Nanobody mutations against a clostridial thiosulfate sulfurtransferase

Target, thiosulfate sulfurtransferase from Clostridia: MVADVNDVRAAIGKEDAAIVDSRMPERFKGLVEPIDFKKGHIPSAVNFSWKENLKENGELKDIEEIKERFSPLKGKKDIIIYCGSGIDATFNFFTLDELGIKARVYIGSFSDWITYEDNEVIVEVC

Starting nanobody (both chains numbered sequentially): QVQLQESGGGLVQPGGSLRLSCAASGRFFSLYVTGWFRQAPGKGREFVASISAIIGTIDYTDSVKGRFTISRDNAKNTMYLQMNNLKPEDTATYYCARRLPDLESNAEEDYNHWGQGTQVTVSS

All structures and binding effects described here were computed rather than measured.

Trial 1. Placing p.Ala53Tyr and p.Ile54Phe in the starting design, the first parent, shifted predicted binding unfavorably. In the parent's CDR2, Ala53 grazed target Phe94, while Ile54 lay against target Ile87, Thr90, Phe91 and Phe94. The variant could not be placed reliably on the target. Two aromatic rings may have been too bulky for this helical surface, and the parent was retained.

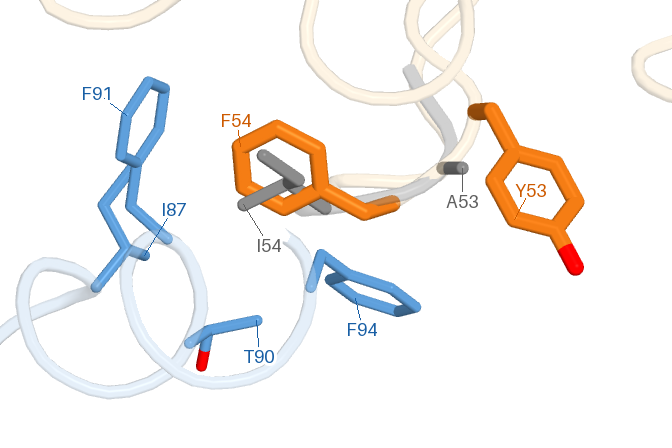
Mutations p.Ile54Phe and p.Ala53Tyr near target Ile87, Thr90, Phe91 and Phe94, with old side chains gray, new ones orange and target residues blue. In every panel, a dashed line is a polar contact in that particular model; the text follows the consensus of the predictions, so the two can differ.

Trial 2. The combination of p.Arg27Tyr, p.Phe28Ala and p.Pro101Asp was a predicted downgrade to binding. In CDR1, Arg27 had formed a salt bridge with target Glu98, and Phe28 had nestled among target Leu60, Ile63, Ile66, Thr95 and Glu98. In CDR3, Pro101 had rested on target Ile87 and Phe91. No dependable pose emerged. Removing a ring and bringing a charge to a hydrophobic surface were both plausible costs, and the parent stood.

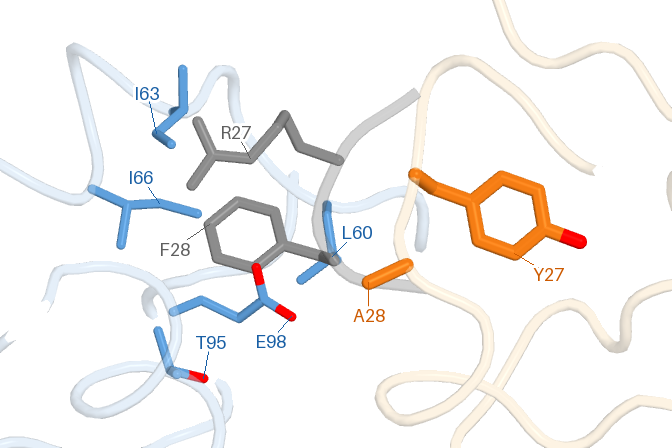
Mutations p.Phe28Ala and p.Arg27Tyr, overlaid on the parent's pose, near target Leu60, Ile63, Ile66 and Glu98.

Trial 3. The variant with p.Arg27Tyr and p.Ala53Leu was a stronger predicted binder than the parent and replaced it. Tyr27 kept the contact with target Ile63 but gave up arginine's salt bridge and hydrogen bond to Glu98. Leu53 reached target Phe94, which alanine had only brushed. Binder Leu100 gained target Phe91, while binder Leu31 and Ile54 lost Leu60 and Phe91, respectively. Added nonpolar contact may have outweighed these losses, although neither mutation was tested alone.

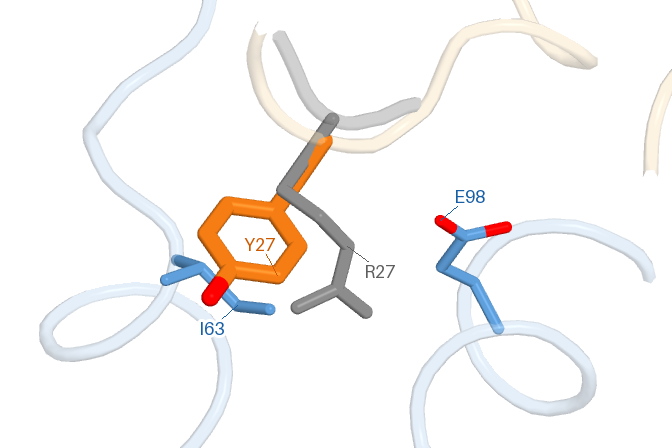
Mutation p.Arg27Tyr beside target Ile63 and Glu98.

Trial 4. With p.Tyr27His and p.Leu31Thr, the nanobody was predicted to perform far worse than the parent. Tyr27 had contacted target Ile63, and Leu31 had lain against target Phe91 and Phe94. The variant's position on the target was uncertain. Both replacements were smaller and more polar, and probably covered these hydrophobic residues less well. Neither was kept.

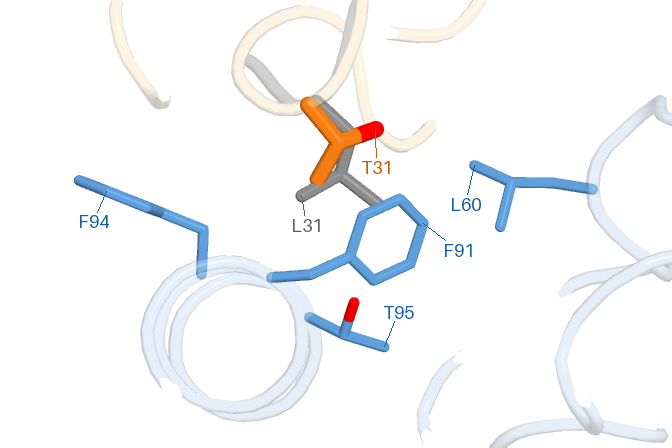
Mutation p.Leu31Thr near target Leu60, Phe91, Phe94 and Thr95.

Trial 5. Together, p.Ile55Arg, p.Leu100Pro and p.Tyr111Phe shifted modelled binding favorably, and all were carried forward. Arg55 reached target Ile87, whereas the parent's Ile55 had made no lasting contact. Position 100 exchanged target Phe91 for Gly58, and position 111 stayed off the interface. Binder Tyr32 gained a hydrogen bond to target Glu59, and binder Leu31 regained Leu60. Against this, binder Pro101, Asp102 and His113 lost interactions with target Ile87, Trp50 and Glu59, respectively. These mixed changes offered no single explanation.

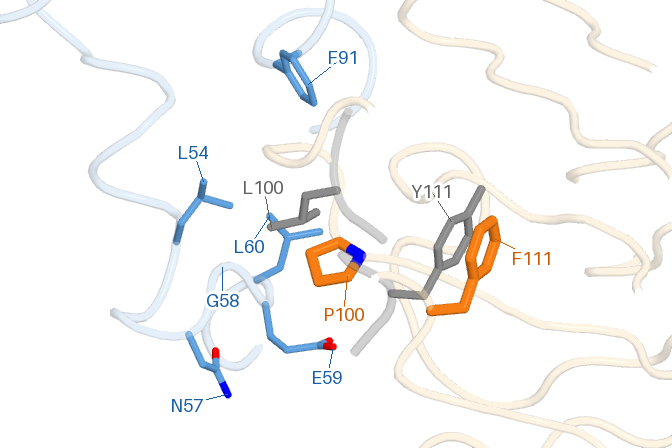
Mutations p.Leu100Pro and p.Tyr111Phe, shown with target Leu54, Gly58, Glu59, Leu60 and Phe91.

Trial 6. The pair p.Ser30Arg and p.Thr34Met amounted to a predicted upgrade and gave the next parent. Ser30 had only skimmed target Phe94 and Glu98. Arg30 lay along Phe94 and formed salt bridges with target Asp97 and Glu98, its long chain and positive tip suiting an aromatic surface with an acidic edge. Binder Phe28 lost target Leu99. Position 34 made no steady contact before or after, so arginine was the likelier contributor, although an internal effect of methionine remained possible.

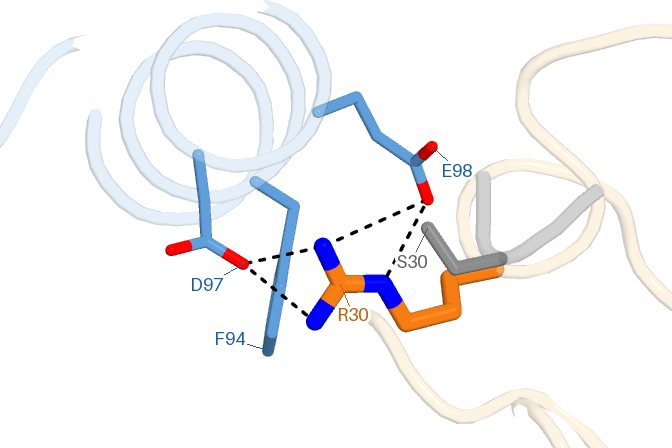
Mutation p.Ser30Arg beside target Phe94, Asp97 and Glu98.

Trial 7. Set against the parent, the variant with p.Phe28Ala and p.Asp102Lys was a weaker predicted binder and was discarded. Ala28 contacted only target Glu98, with a backbone hydrogen bond, vacating the hydrophobic site around Leu60, Ile63 and Ile66. Lys102 touched target Leu54 and Gly58 but lost aspartate's Trp50 contact and Lys51 salt bridge. New contacts from binder Tyr27 and Pro101 apparently did not make up for the missing ring, the reversed charge or both.

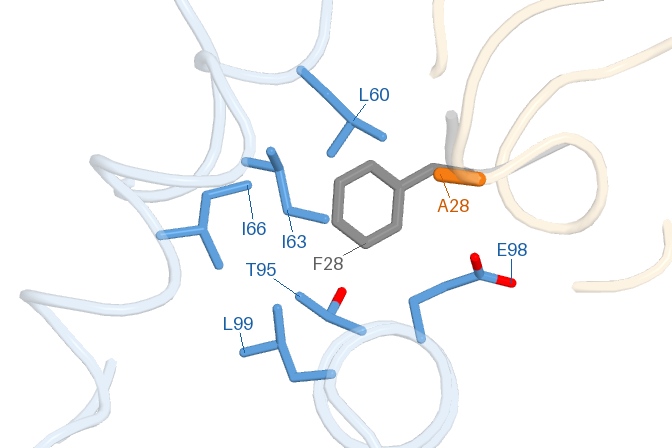
Mutation p.Phe28Ala among target Leu60, Ile63, Ile66, Thr95 and Glu98.

Trial 8. The form carrying p.Phe28Tyr and p.His113Tyr performed worse than the parent in the predictions. Tyr28 kept most of phenylalanine's contacts and added hydrogen bonds to the target backbone at Lys61 and Ile63, but lost Thr95. In CDR3, Tyr113 merely grazed target Glu59, to which histidine had been hydrogen bonded. The cost may have come from that lost bond or from fitting a hydroxyl into a largely nonpolar site. The parent was unchanged.

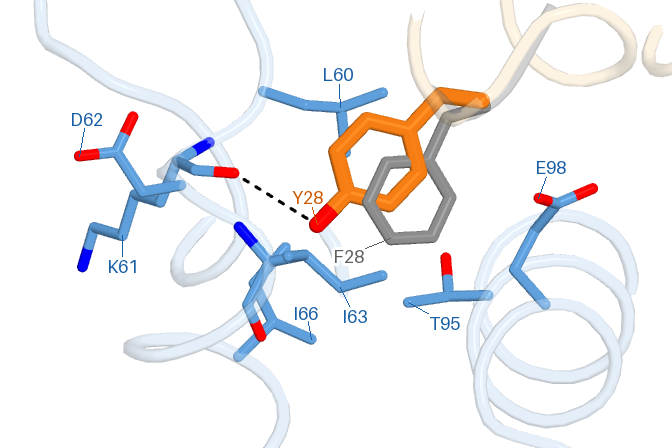
Mutation p.Phe28Tyr among target Leu60, Lys61, Ile63, Ile66 and Thr95.

Trial 9. Introducing p.Tyr32His and p.Pro100Leu moved predicted binding in a favorable direction, and both were adopted. His32 kept contact with target Leu60 but lost tyrosine's hydrogen bonds to Glu59 and the Leu60 backbone. The restored Leu100 touched target Glu59 as well as Gly58. Binder Pro101 moved from target Phe91 to Trp50 and Leu54, and binder Asp102 pressed against Lys51. A better seating of CDR3 may have outweighed the lost hydrogen bonds.

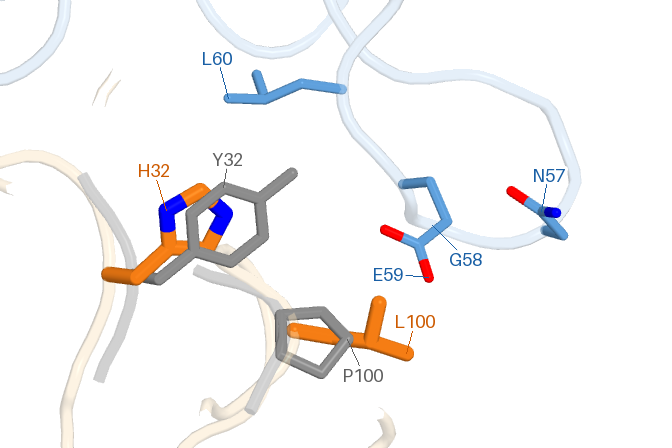
Mutations p.Pro100Leu and p.Tyr32His beside target Asn57, Gly58, Glu59 and Leu60.

Trial 10. Combining p.Phe28Trp with p.Arg30Val was a downgrade to modelled binding, and the parent remained. Trp28 extended to target Leu99 but lost the backbone hydrogen bond to Glu98. Val30 still touched target Phe94 but could not pair with Asp97 or Glu98. Binder Arg98 also lost its salt bridge to target Glu59. Although binder Leu100 and Pro101 gained hydrophobic contacts, these apparently did not replace the charge pairing.

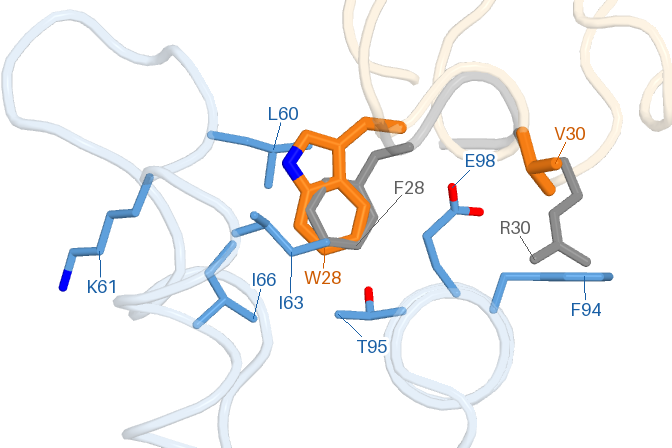
Mutations p.Phe28Trp and p.Arg30Val near target Leu60, Ile63, Phe94 and Glu98.

Trial 11. The variant with p.Tyr27Phe, p.Arg30Ser and p.Asp102Asn was predicted to bind more weakly than the parent and was not kept. Phe27 retained only a glancing contact with target Ile63. Ser30 hydrogen bonded to target Glu98, but without arginine's salt bridges or Phe94 contact. Neutral Asn102 lost target Trp50 and Lys51 and only skimmed Leu54 and Gly58. Removing charge pairs at separate parts of the interface was a plausible cause.

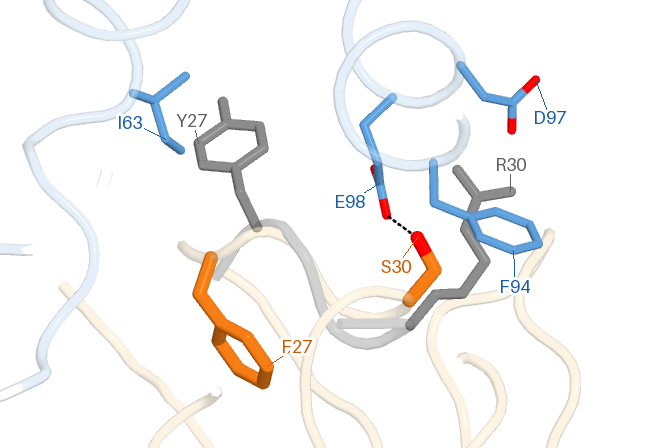
Mutations p.Arg30Ser and p.Tyr27Phe near target Ile63, Phe94, Asp97 and Glu98.

Trial 12. The form with p.Tyr27Arg and p.Arg30Leu was computed to perform far worse than the parent, which was retained. Arg27 kept target Ile63 and recovered its salt bridge and hydrogen bond to Glu98. Leu30 kept Phe94 but lost both acidic partners. Binder Phe28, His32 and Ile54 also lost interactions, while Leu100 and Pro101 gained target Phe91. Arginine at position 27 thus seemed no substitute for arginine at 30, although the contacts did not fully explain the size of the decline.

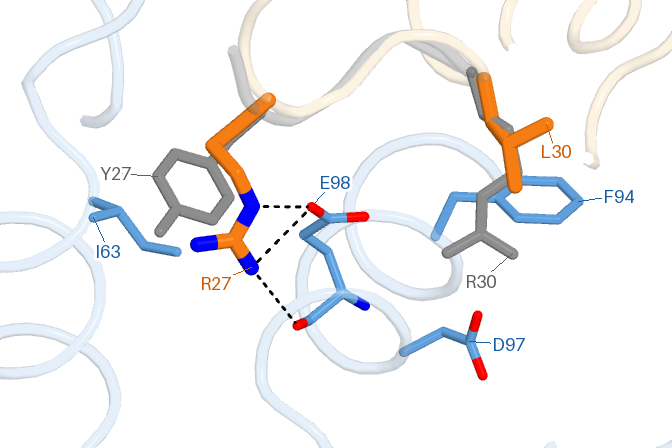
Mutations p.Tyr27Arg and p.Arg30Leu near target Ile63, Phe94, Asp97 and Glu98.

Trial 13. In the parent, p.His32Ile and p.His113Tyr shifted predicted binding unfavorably, and neither was adopted. His32 had touched target Leu60, and His113 had hydrogen bonded to target Glu59. Neither replacement held a stable contact. Binder Pro101 also moved from target Trp50 and Leu54 to Ile87 and Phe91. As in trial 8, tyrosine at position 113 accompanied a looser hold on Glu59, suggesting that histidine suited this target loop better.

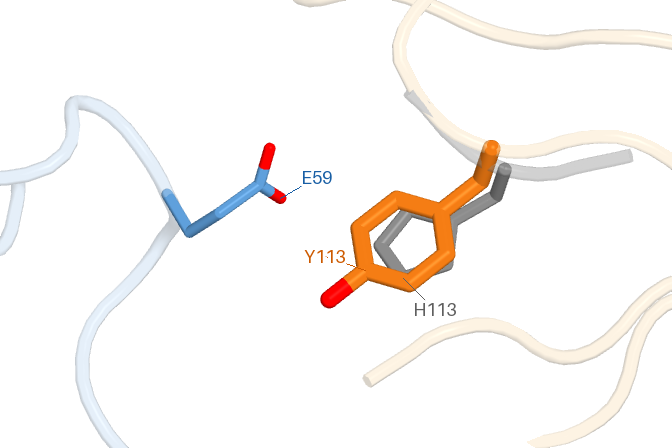
Mutation p.His113Tyr beside target Glu59.

Trial 14. The set p.Arg30Asn, p.Leu31Val and p.Pro101Tyr was a large predicted downgrade, and the parent stood. Arg30 had paired with target Asp97 and Glu98, Leu31 had spanned Leu60, Phe91 and Phe94, and Pro101 had met Trp50 and Leu54. No trustworthy pose was obtained. Lost charge, a shorter hydrophobic side chain and a bulky ring in CDR3 could each have contributed.

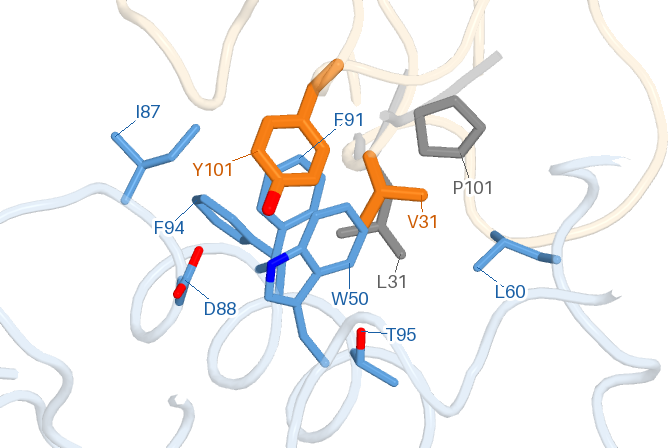
Mutations p.Pro101Tyr and p.Leu31Val, overlaid on the parent's pose, near target Trp50, Leu60, Ile87, Phe91 and Phe94.

Trial 15. The variant with p.Tyr27Asn and p.Leu53Glu was a weaker modelled binder than the parent and was set aside. Asn27 still touched target Ile63, and Glu53 still touched target Phe94, but polar groups now faced these hydrophobic residues. Binder Arg30 lost its salt bridge to target Glu98, and binder Arg98 lost that to Glu59. Poorer chemical matching probably mattered, despite new contacts from binder Pro101 to target Ile87 and Phe91.

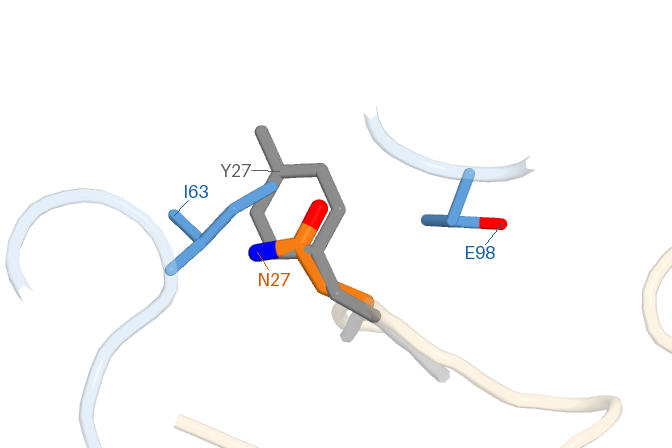
Mutation p.Tyr27Asn beside target Ile63 and Glu98.

The best design was that of trial 9, which was predicted to bind far better than the starting nanobody and had a confidently modelled interface. It carried p.Arg27Tyr, p.Ser30Arg, p.Tyr32His, p.Thr34Met, p.Ala53Leu, p.Ile55Arg and p.Tyr111Phe.

Final sequence: QVQLQESGGGLVQPGGSLRLSCAASGYFFRLHVMGWFRQAPGKGREFVASISLIRGTIDYTDSVKGRFTISRDNAKNTMYLQMNNLKPEDTATYYCARRLPDLESNAEEDFNHWGQGTQVTVSS

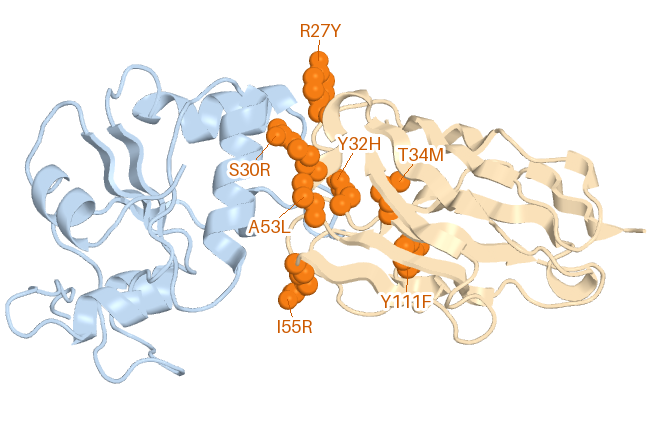
The final complex, with the target pale blue, the binder pale orange and side chains differing from the start as orange spheres.

Overall, the predictions favored hydrophobic coverage of the target's helices, bordered by matched charges, although mutations were always tested in groups. Binder Phe28 filled the site formed by target Leu60, Ile63 and Ile66, with Tyr27 alongside. Aliphatic Leu31, Leu53 and Ile54 together covered the surface of target Ile87, Phe91 and Phe94, with Arg55 also reaching Ile87. At the margins, the predictions favored a long cation at binder position 30 for target Asp97 and Glu98, and an acid at 102 for target Lys51. Binder Arg98, Asn112 and His113 supplied polar partners for target Glu59, while His32, Leu100 and Pro101 lay against the surrounding loop and Trp50.

The predictions disfavored variants that replaced binder Phe28, shortened Leu31, removed the charge from Arg30 or Asp102, or put tyrosine at 113. The same held for those with aromatic rings at both 53 and 54, an acid at 53, or aspartate or tyrosine at 101.